# Shaping a minibinder against a coenzyme A pyrophosphatase

The binder covers a stretch of exposed strands and the neighboring helical surface on a coenzyme A pyrophosphatase from Synergistota. It is a 72-residue minibinder, and it makes contact through its fourth strand, a loop and the helix that follows.

Target sequence: MANDREGAAGLRYVLSKIPSSDIDRDWKDLSGTPGRKSAVLVPVFPRNGELFLLLLERSASLRRHPGQIAFPGGAMEKGDRGPVDTALREFTEETGIPGERVEIVGTLPEVRAYSSDFSLFPVVGLIPSGVVPGDLSPDSHEVKSVLEVPLKELERTPVMENFIRRGKVLSYPVFRIGDGVNIWGATAWIILNLIRTLEDGEMKGSRCP

Starting binder: MKVKAERLSDSVIRVDVFDDDGEKQYMRMDANIVNGEIVSVKSEMIDKRLTMDEFNEYAQIALDKAKEVLKS

This is the structural model for those sequences.
């Protein structure tokens, strides 16, 4: 059995492999980004020696897929300096967890949301061990529930699903994690990129997965 | 890039997409045909390191190739 020091150090070592040179980017420096600019927080936390993700189940709405699983996040707003500010503001609004409790780890590649004209900038943030998500904001009518997903449940090849319209195909990954929980689209691409980054950083110089 | 297509049956065209040398397979698409039309596809990411943009580019190339075969 791994001792606690090696387990915790191992998780922090793996997280240290996520690129951090871009965390101070300003939205004004990203003006060439296609579409509308948005950010998500990819909240990670350790539990029982494993790394978990915090995800949100979205509430039903007239214009969105009810029950969609996504990271906390949203469009940039006036007053946000960059993607980190946007991600933390949205995270606090949607989870009730103060942004100062989040340690910014780094960033993942931008993805486009297929159903909207948004470019999503993923920011990885470490939530300290033992932090219980606060009450969801009573005014957060967009969030139905909070999900805690072990990263190992996502360390597999997702199924690719396809949508054809007017001679165009749009393909996206889907992670099916049981009990009817599906993570797909931009969220799934972000997760796939996270896993690839962690594997590369942990096993640099080894054969890629 | 090399794109290989094969009609597997009256209802399925398979397209495989490879690198320039034909040695590394990027993806596979099976296009399902009903009444002379492609109605759906199933795709598989063979190269596990493809980006979102790369996979969608290759998927479109594969669909276009399947349409070409269907017309022949």
């Amino acid at each position: 059995m791994a001792n606690d020091r090696e387990g915790a150090a191992g998780l922090r070592y793996v997280l240290s492999k996520i690129p951090s040179s871009d965390i101070d980017r300003d939205w004004k420096d990203l003006s060439g980004t296609p579409g509308r600019k948005s950010a998500v927080l990819v909240p990670v936390f350790p539990r029982n020696g494993e790394l978990f993700l915090l995800l949100l189940e979205r509430s039903a709405s007239l214009r969105r897929h009810p029950g969609q699983i996504a990271f906390p996040g949203g469009a940039m707003e006036k007053g946000d300096r960059g993607p980190v500010d946007t991600a933390l503001r949205e995270f606090t609004e949607e989870t009730g967890i103060p942004g100062e409790r989040v340690e910014i780890v780094g960033t993942l590649p931008e993805v486009r949301a297929y159903s909207s004209d948004f470019s999503l900038f993923p920011v990885v943030g470490l939530i300290p061990s033992g932090v219980v998500p606060g009450d969801l904001s009573p005014d957060s009518h967009e969030v139905k529930s909070v999900l805690e997903v072990p990263l190992k449940e996502l360390e597999r090849t997702p199924v690719m699903e396809n949508f054809i319209r007017r001679g165009k195909v749009l393909s996206y990954p889907v992670f099916r994690i049981g009990d009817g929980v599906n993570i797909w689209g931009a969220t799934a691409w972000i997760i796939l990129n996270l896993i690839r980054t962690l594997e590369d950083g942990e096993m640099k110089g080894s054969r890629c997965p | 890039m090399k794109v290989k297509a094969e009609r597997l049956s009256d209802s399925v065209i398979r397209v495989d997409v490879f690198d320039d040398d034909g040695e590394k397979q990027y993806m596979r698409m099976d296009a399902n045909i009903v009444n002379g039309e492609i109605v759906s596809v199933k795709s598989e990411m063979i190269d596990k390191r493809l980006t979102m943009d790369e996979f969608n580019e290759y998927a479109q190339i594969a669909l276009d190739k399947a349409k070409e075969v269907l017309k022949s």

All structures here are predicted, and the binding verdicts are computed from them, not measured. Each step mutates the baseline, the best design so far. Binder residues are spelled out, while three-letter names belong to the target.

## Step 1: valine 41 to isoleucine, methionine 45 to serine, lysine 48 to glutamate

Valine 41 rests on Asn162 and Ile164, methionine 45 covers Met160 and Trp189, and lysine 48 hydrogen-bonds to Thr157 and Arg196. The variant is far less likely to bind, by the model. No reliable pose emerges; lost hydrophobic cover at 45 is one possible cause.

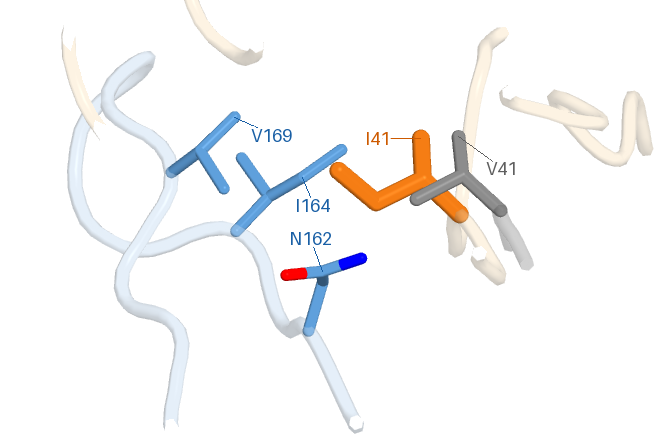
Valine 41 to isoleucine near Asn162 and Ile164, with the old side chain gray, the new orange and the target blue. In every panel, a dashed line is a polar contact in that particular model; the description keeps to bonds found in a majority of the models.

## Step 2: arginine 49 to phenylalanine, phenylalanine 55 to tyrosine, leucine 63 to lysine

Arginine 49 pairs with Asp200, phenylalanine 55 meets Met160, Ser171 and Trp189, and leucine 63 touches Ile164 and Val169. This set underperforms badly in silico. Its placement is uncertain, but polar groups at 55 and 63 may suit their greasy surroundings poorly.

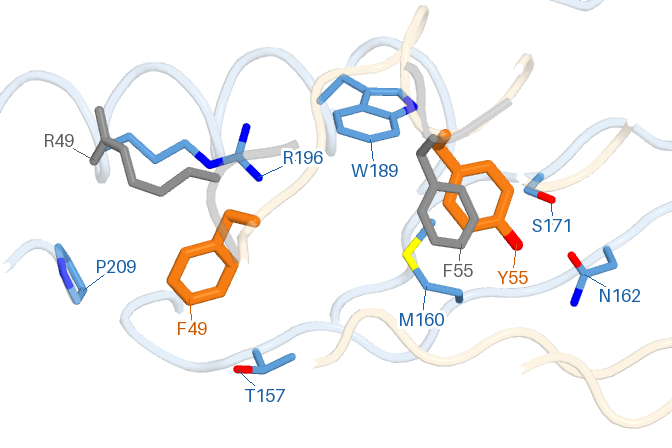
Arginine 49 to phenylalanine and phenylalanine 55 to tyrosine, overlaid on the earlier pose near Met160, Trp189 and Arg196.

## Step 3: serine 40 to glycine, arginine 49 to tyrosine, phenylalanine 55 to valine

Serine 40 grazes Ile164, arginine 49 holds Asp200, and phenylalanine 55 spans Met160, Ser171 and Trp189. Predicted binding is about unchanged, so the baseline stays. Tyrosine packs against Arg196, perhaps offsetting the lost salt bridge, while valine keeps Ser171 and Trp189.

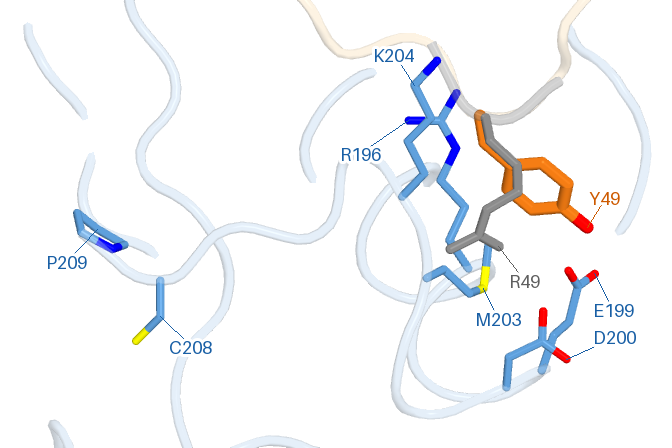
Arginine 49 to tyrosine near Arg196 and Asp200.

## Step 4: serine 43 to threonine

Serine 43 hydrogen-bonds to Asn162. The mutant outperforms in silico and becomes the baseline. Threonine keeps the bond and also packs on Asn162, probably helped by its extra methyl and its preference for strands.

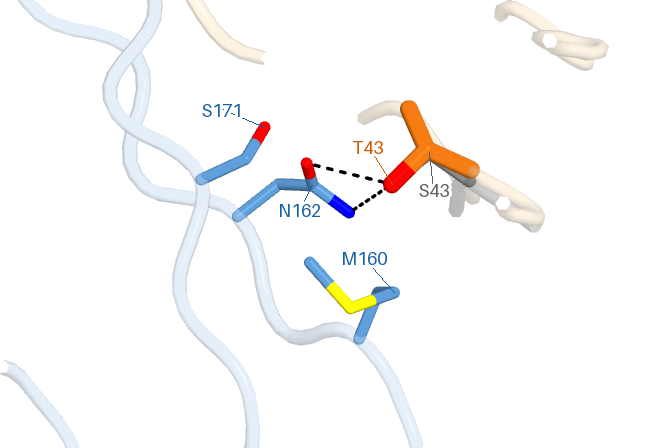
Serine 43 to threonine near Met160, Asn162 and Ser171.

## Step 5: valine 41 to leucine, lysine 48 to leucine, aspartate 64 to asparagine

Valine 41 contacts Asn162 and Ile164, lysine 48 bonds to Thr157 and Arg196, and aspartate 64 brushes Gly167. By the model, binding becomes less likely. Leucine 41 adds Val169, but leucine 48 drops the Thr157 bond, which may cost more.

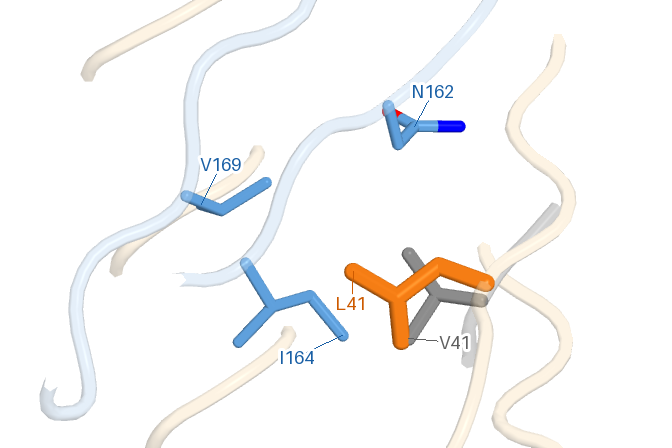
Valine 41 to leucine near Ile164 and Val169.

## Step 6: valine 41 to isoleucine, aspartate 64 to threonine, lysine 67 to arginine

Valine 41 sits against Asn162 and Ile164; aspartate 64 skims Gly167, whose backbone bonds to lysine 67. The trio underperforms in silico. Arginine keeps that bond, and isoleucine reaches Val169 while leucine 63 loses it, hinting at crowding.

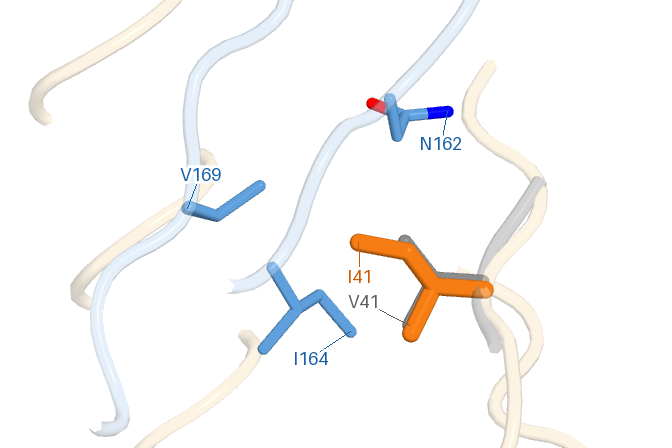
Valine 41 to isoleucine near Ile164 and Val169.

## Step 7: serine 40 to threonine, arginine 49 to tyrosine, phenylalanine 55 to leucine

Serine 40 lies near Ile164, arginine 49 engages Arg196 and Asp200, and phenylalanine 55 covers Met160, Ser171 and Trp189. This design is less likely to bind, by the model. Tyrosine bonds to Asp200, but leucine misses Met160 and lysine 48 releases Thr157. Similar mutations were neutral in step 3, so the cause is unclear.

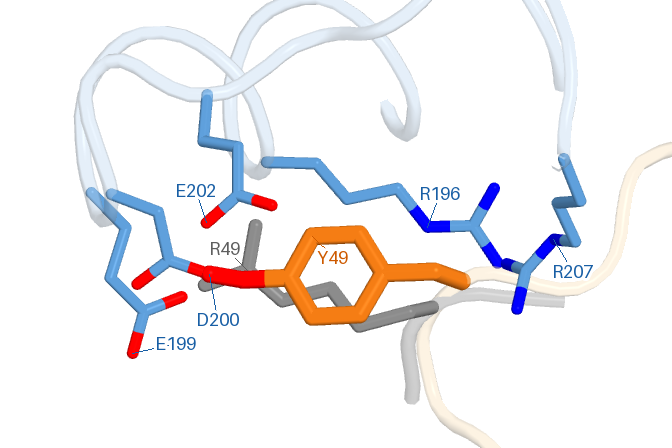
Arginine 49 to tyrosine near Arg196 and Asp200.

## Step 8: arginine 49 to lysine, leucine 50 to phenylalanine, glutamine 60 to alanine

Arginine 49 pairs with Asp200, leucine 50's backbone bonds to Arg196, and glutamine 60 bonds to the backbones of Gly167 and Val169. In silico, the variant underperforms heavily. It has no dependable pose; alanine cannot make glutamine's bonds, and phenylalanine may crowd the loop.

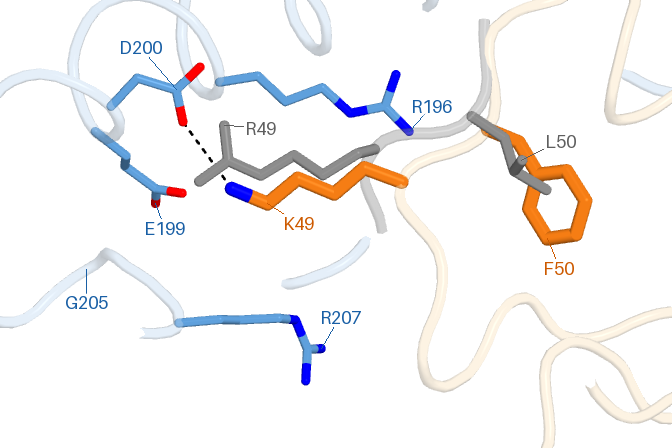
Arginine 49 to lysine and leucine 50 to phenylalanine near Arg196 and Asp200.

## Step 9: arginine 49 to tyrosine, threonine 51 to serine, methionine 52 to glutamine

Arginine 49 engages Arg196 and Asp200, threonine 51 grazes Trp189 and Arg196, and methionine 52 lies across Val111, Arg112, Tyr114 and Trp189. Binding is more likely, by the model, and all three mutations are kept. Tyrosine packs on Arg196. Glutamine gives up Tyr114 but bonds to Arg112's backbone, a plausible though unisolated source of the gain.

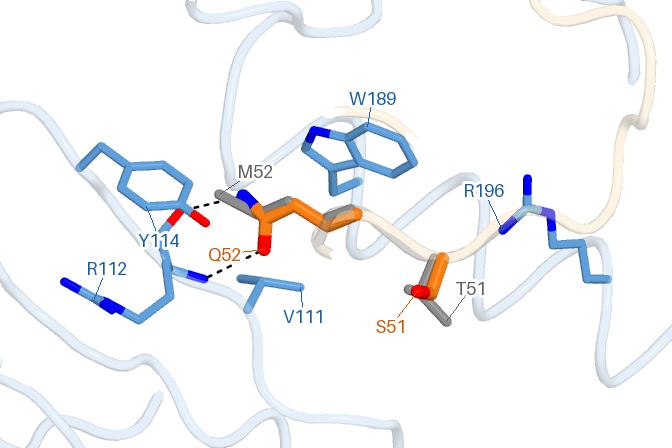
Methionine 52 to glutamine and threonine 51 to serine near Arg112 and Trp189.

## Step 10: glutamine 52 to aspartate

Glutamine 52 packs on Val111, Arg112 and Trp189 and bonds to Arg112's backbone. The mutant underperforms sharply in silico. No convincing pose remains. Aspartate is probably too short and too charged for a site that accepts methionine and glutamine.

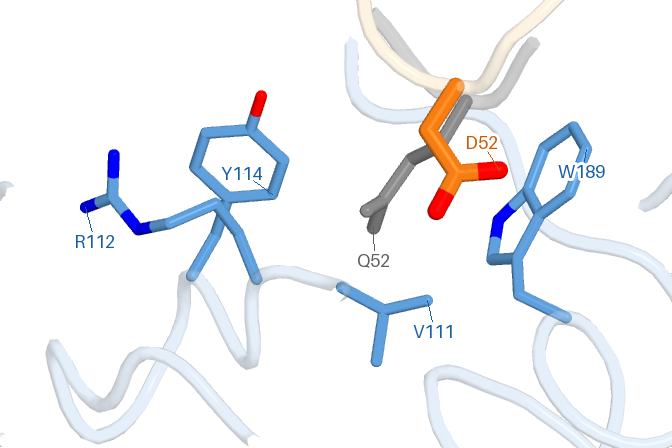
Glutamine 52 to aspartate, overlaid on the earlier pose near Arg112 and Trp189.

## Step 11: tyrosine 49 to arginine

Tyrosine 49 leans on Arg196. The reversion performs about equally in silico, and tyrosine stays. Arginine also packs there and restores the Asp200 salt bridge to no clear benefit, suggesting that step 9's gain came from 51 or 52.

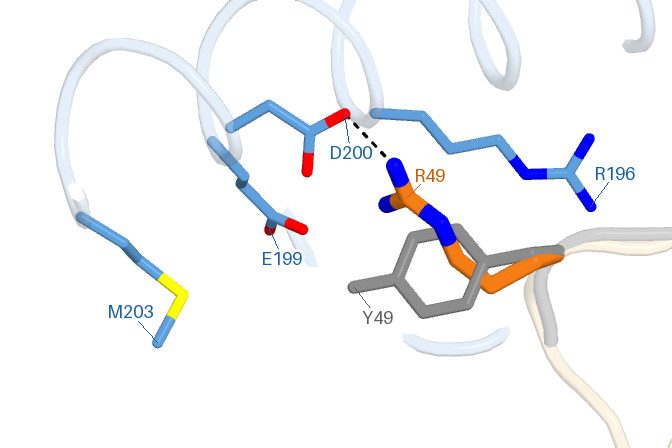
Tyrosine 49 to arginine near Arg196 and Asp200.

## Step 12: valine 39 to threonine, aspartate 53 to asparagine, lysine 67 to methionine

Valine 39 has no lasting contact, aspartate 53 bonds to Tyr114, and lysine 67 to Gly167's backbone. The combination outperforms in silico, becoming the baseline. Both hydrogen bonds go, but methionine packs on Gly167, threonine grazes Ile164, and leucine 63 gains Lys168. Better packing may explain it, though no single mutation can be credited.

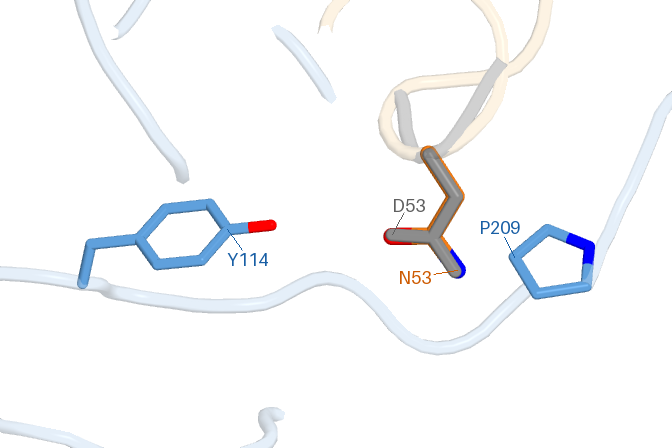
Aspartate 53 to asparagine near Tyr114.

## Step 13: lysine 24 to glutamine, threonine 43 to histidine, tyrosine 49 to proline

Lysine 24 makes no regular contact, threonine 43 holds Asn162, and tyrosine 49 meets Arg196 and Glu199. By the model, this variant is much less likely to bind. Its pose is unresolved; histidine may be too bulky, or proline may distort the loop.

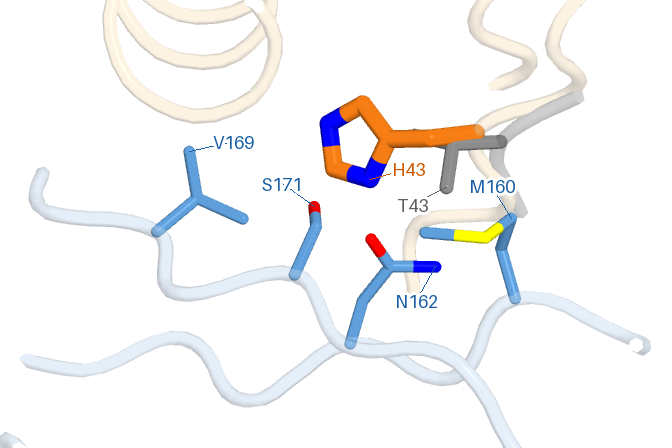
Threonine 43 to histidine, overlaid on the earlier pose near Met160 and Asn162.

## Step 14: methionine 45 to phenylalanine, alanine 59 to leucine, leucine 63 to methionine

Methionine 45 covers Met160 and Trp189, alanine 59 skims Val169 and Ser171, and leucine 63 lies along Gly167, Lys168 and Val169. The design underperforms by a wide margin in silico. All three replacements pack, yet threonine 43 loses Asn162 and lysine 48 loses Thr157, as if added bulk pries the surfaces apart.

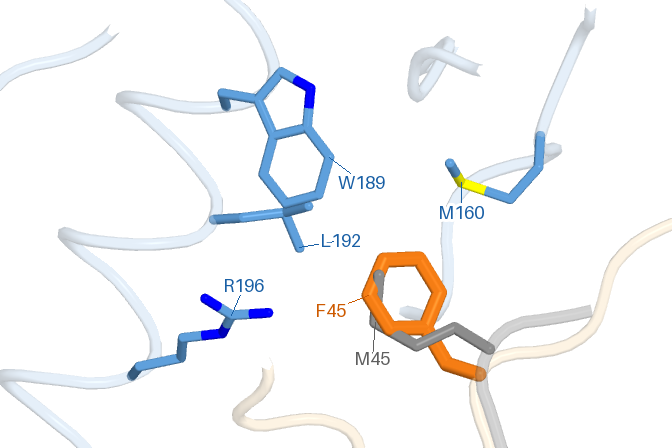
Methionine 45 to phenylalanine near Met160 and Trp189.

## Step 15: leucine 50 to tryptophan

Leucine 50 bonds through its backbone to Arg196. The model makes binding far less likely. Tryptophan merely brushes the target, its backbone bond disappears, and lysine 48 loses both Thr157 and Arg196. The large ring probably displaces the loop.

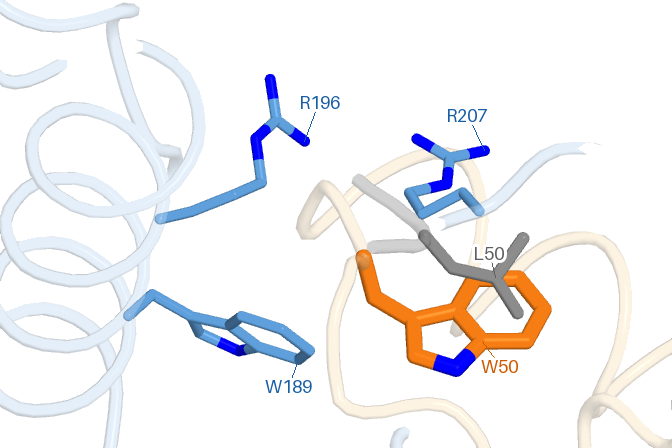
Leucine 50 to tryptophan near Trp189 and Arg196.

## Step 16: valine 41 to arginine, methionine 45 to isoleucine, lysine 48 to glutamate

Valine 41 holds Asn162 and Ile164, methionine 45 Met160 and Trp189, and lysine 48 Thr157 and Arg196. Together the mutations underperform in silico. The binder docks differently, with arginine 41 pairing with Glu148 but close to the like-charged Arg47. The original site presumably no longer suits it.

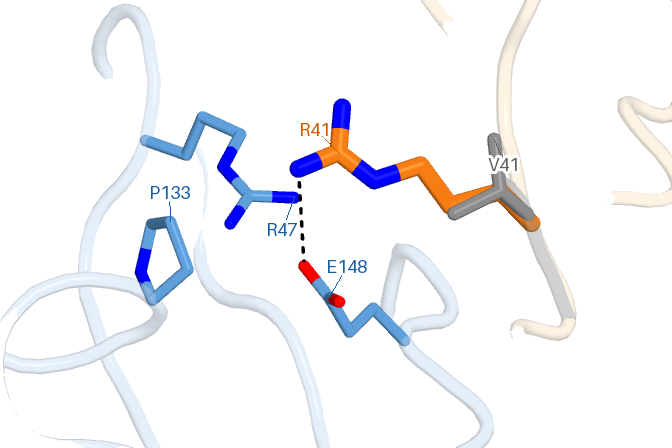
Valine 41 to arginine near Arg47 and Glu148, with the old binder overlaid on the new pose.

## Step 17: methionine 45 to glutamine

Methionine 45 spans Met160 and Trp189. The mutant is less likely to bind, by the model. Glutamine retains only Met160; despite its similar length, its amide is probably too polar here.

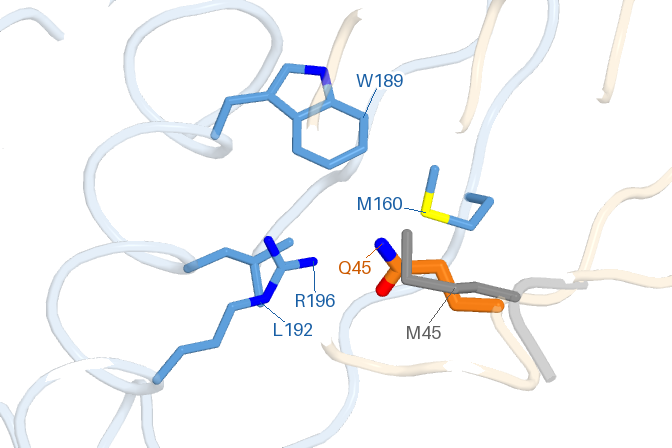
Methionine 45 to glutamine near Met160 and Trp189.

## Step 18: leucine 63 to serine

Leucine 63 packs along Gly167, Lys168 and Val169. Serine underperforms severely in silico. It hardly reaches the target, and asparagine 56, glutamine 60 and methionine 67 lose packing too, suggesting that leucine seats the helix.

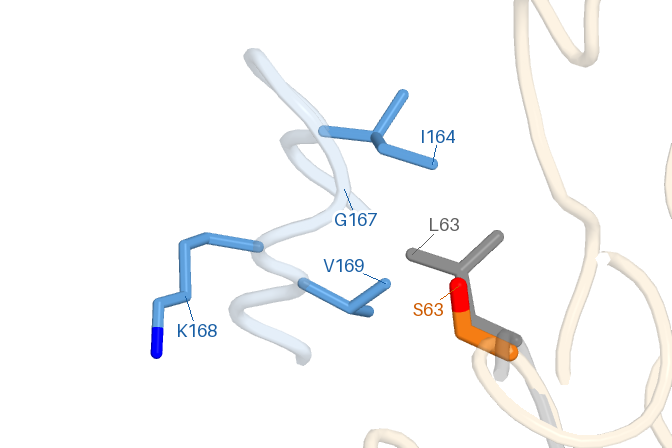
Leucine 63 to serine near Gly167, Lys168 and Val169.

## What the target wants

The best design comes from step 12 and carries the mutations of steps 4, 9 and 12. It is far more likely to bind than the starting design, by the model, and its interface is confidently predicted.

Final binder: MKVKAERLSDSVIRVDVFDDDGEKQYMRMDANIVNGEITSVKTEMIDKYLSQNEFNEYAQIALDKAMEVLKS

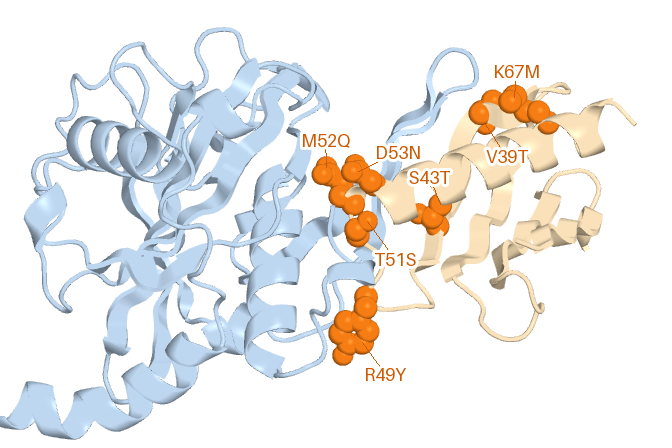
The final complex, with the target pale blue, the binder pale orange and mutated side chains as orange spheres.

The predictions favor hydrophobic cover in two places: methionine 45 and phenylalanine 55 over Met160 and Trp189, and leucine 63 over Gly167 to Val169, with methionine 67 alongside. On the binder's strand, they favor compact valine 41 and threonine 43 against Asn162.

Polar contacts in the modelled complex mostly involve backbone. Glutamine 52, asparagine 56 and glutamine 60 offer neutral amides to the target's main chain, while the backbones of lysine 48 and leucine 50 hold Arg196. Lysine 48 also bonds to Thr157, and position 49 accepts tyrosine or arginine.

The predictions disfavor polar residues at 45 and 63, aspartate at 52 and a bulky ring at 50. Larger residues at 41, 43 and 59 also look risky, though they were tried only in combination.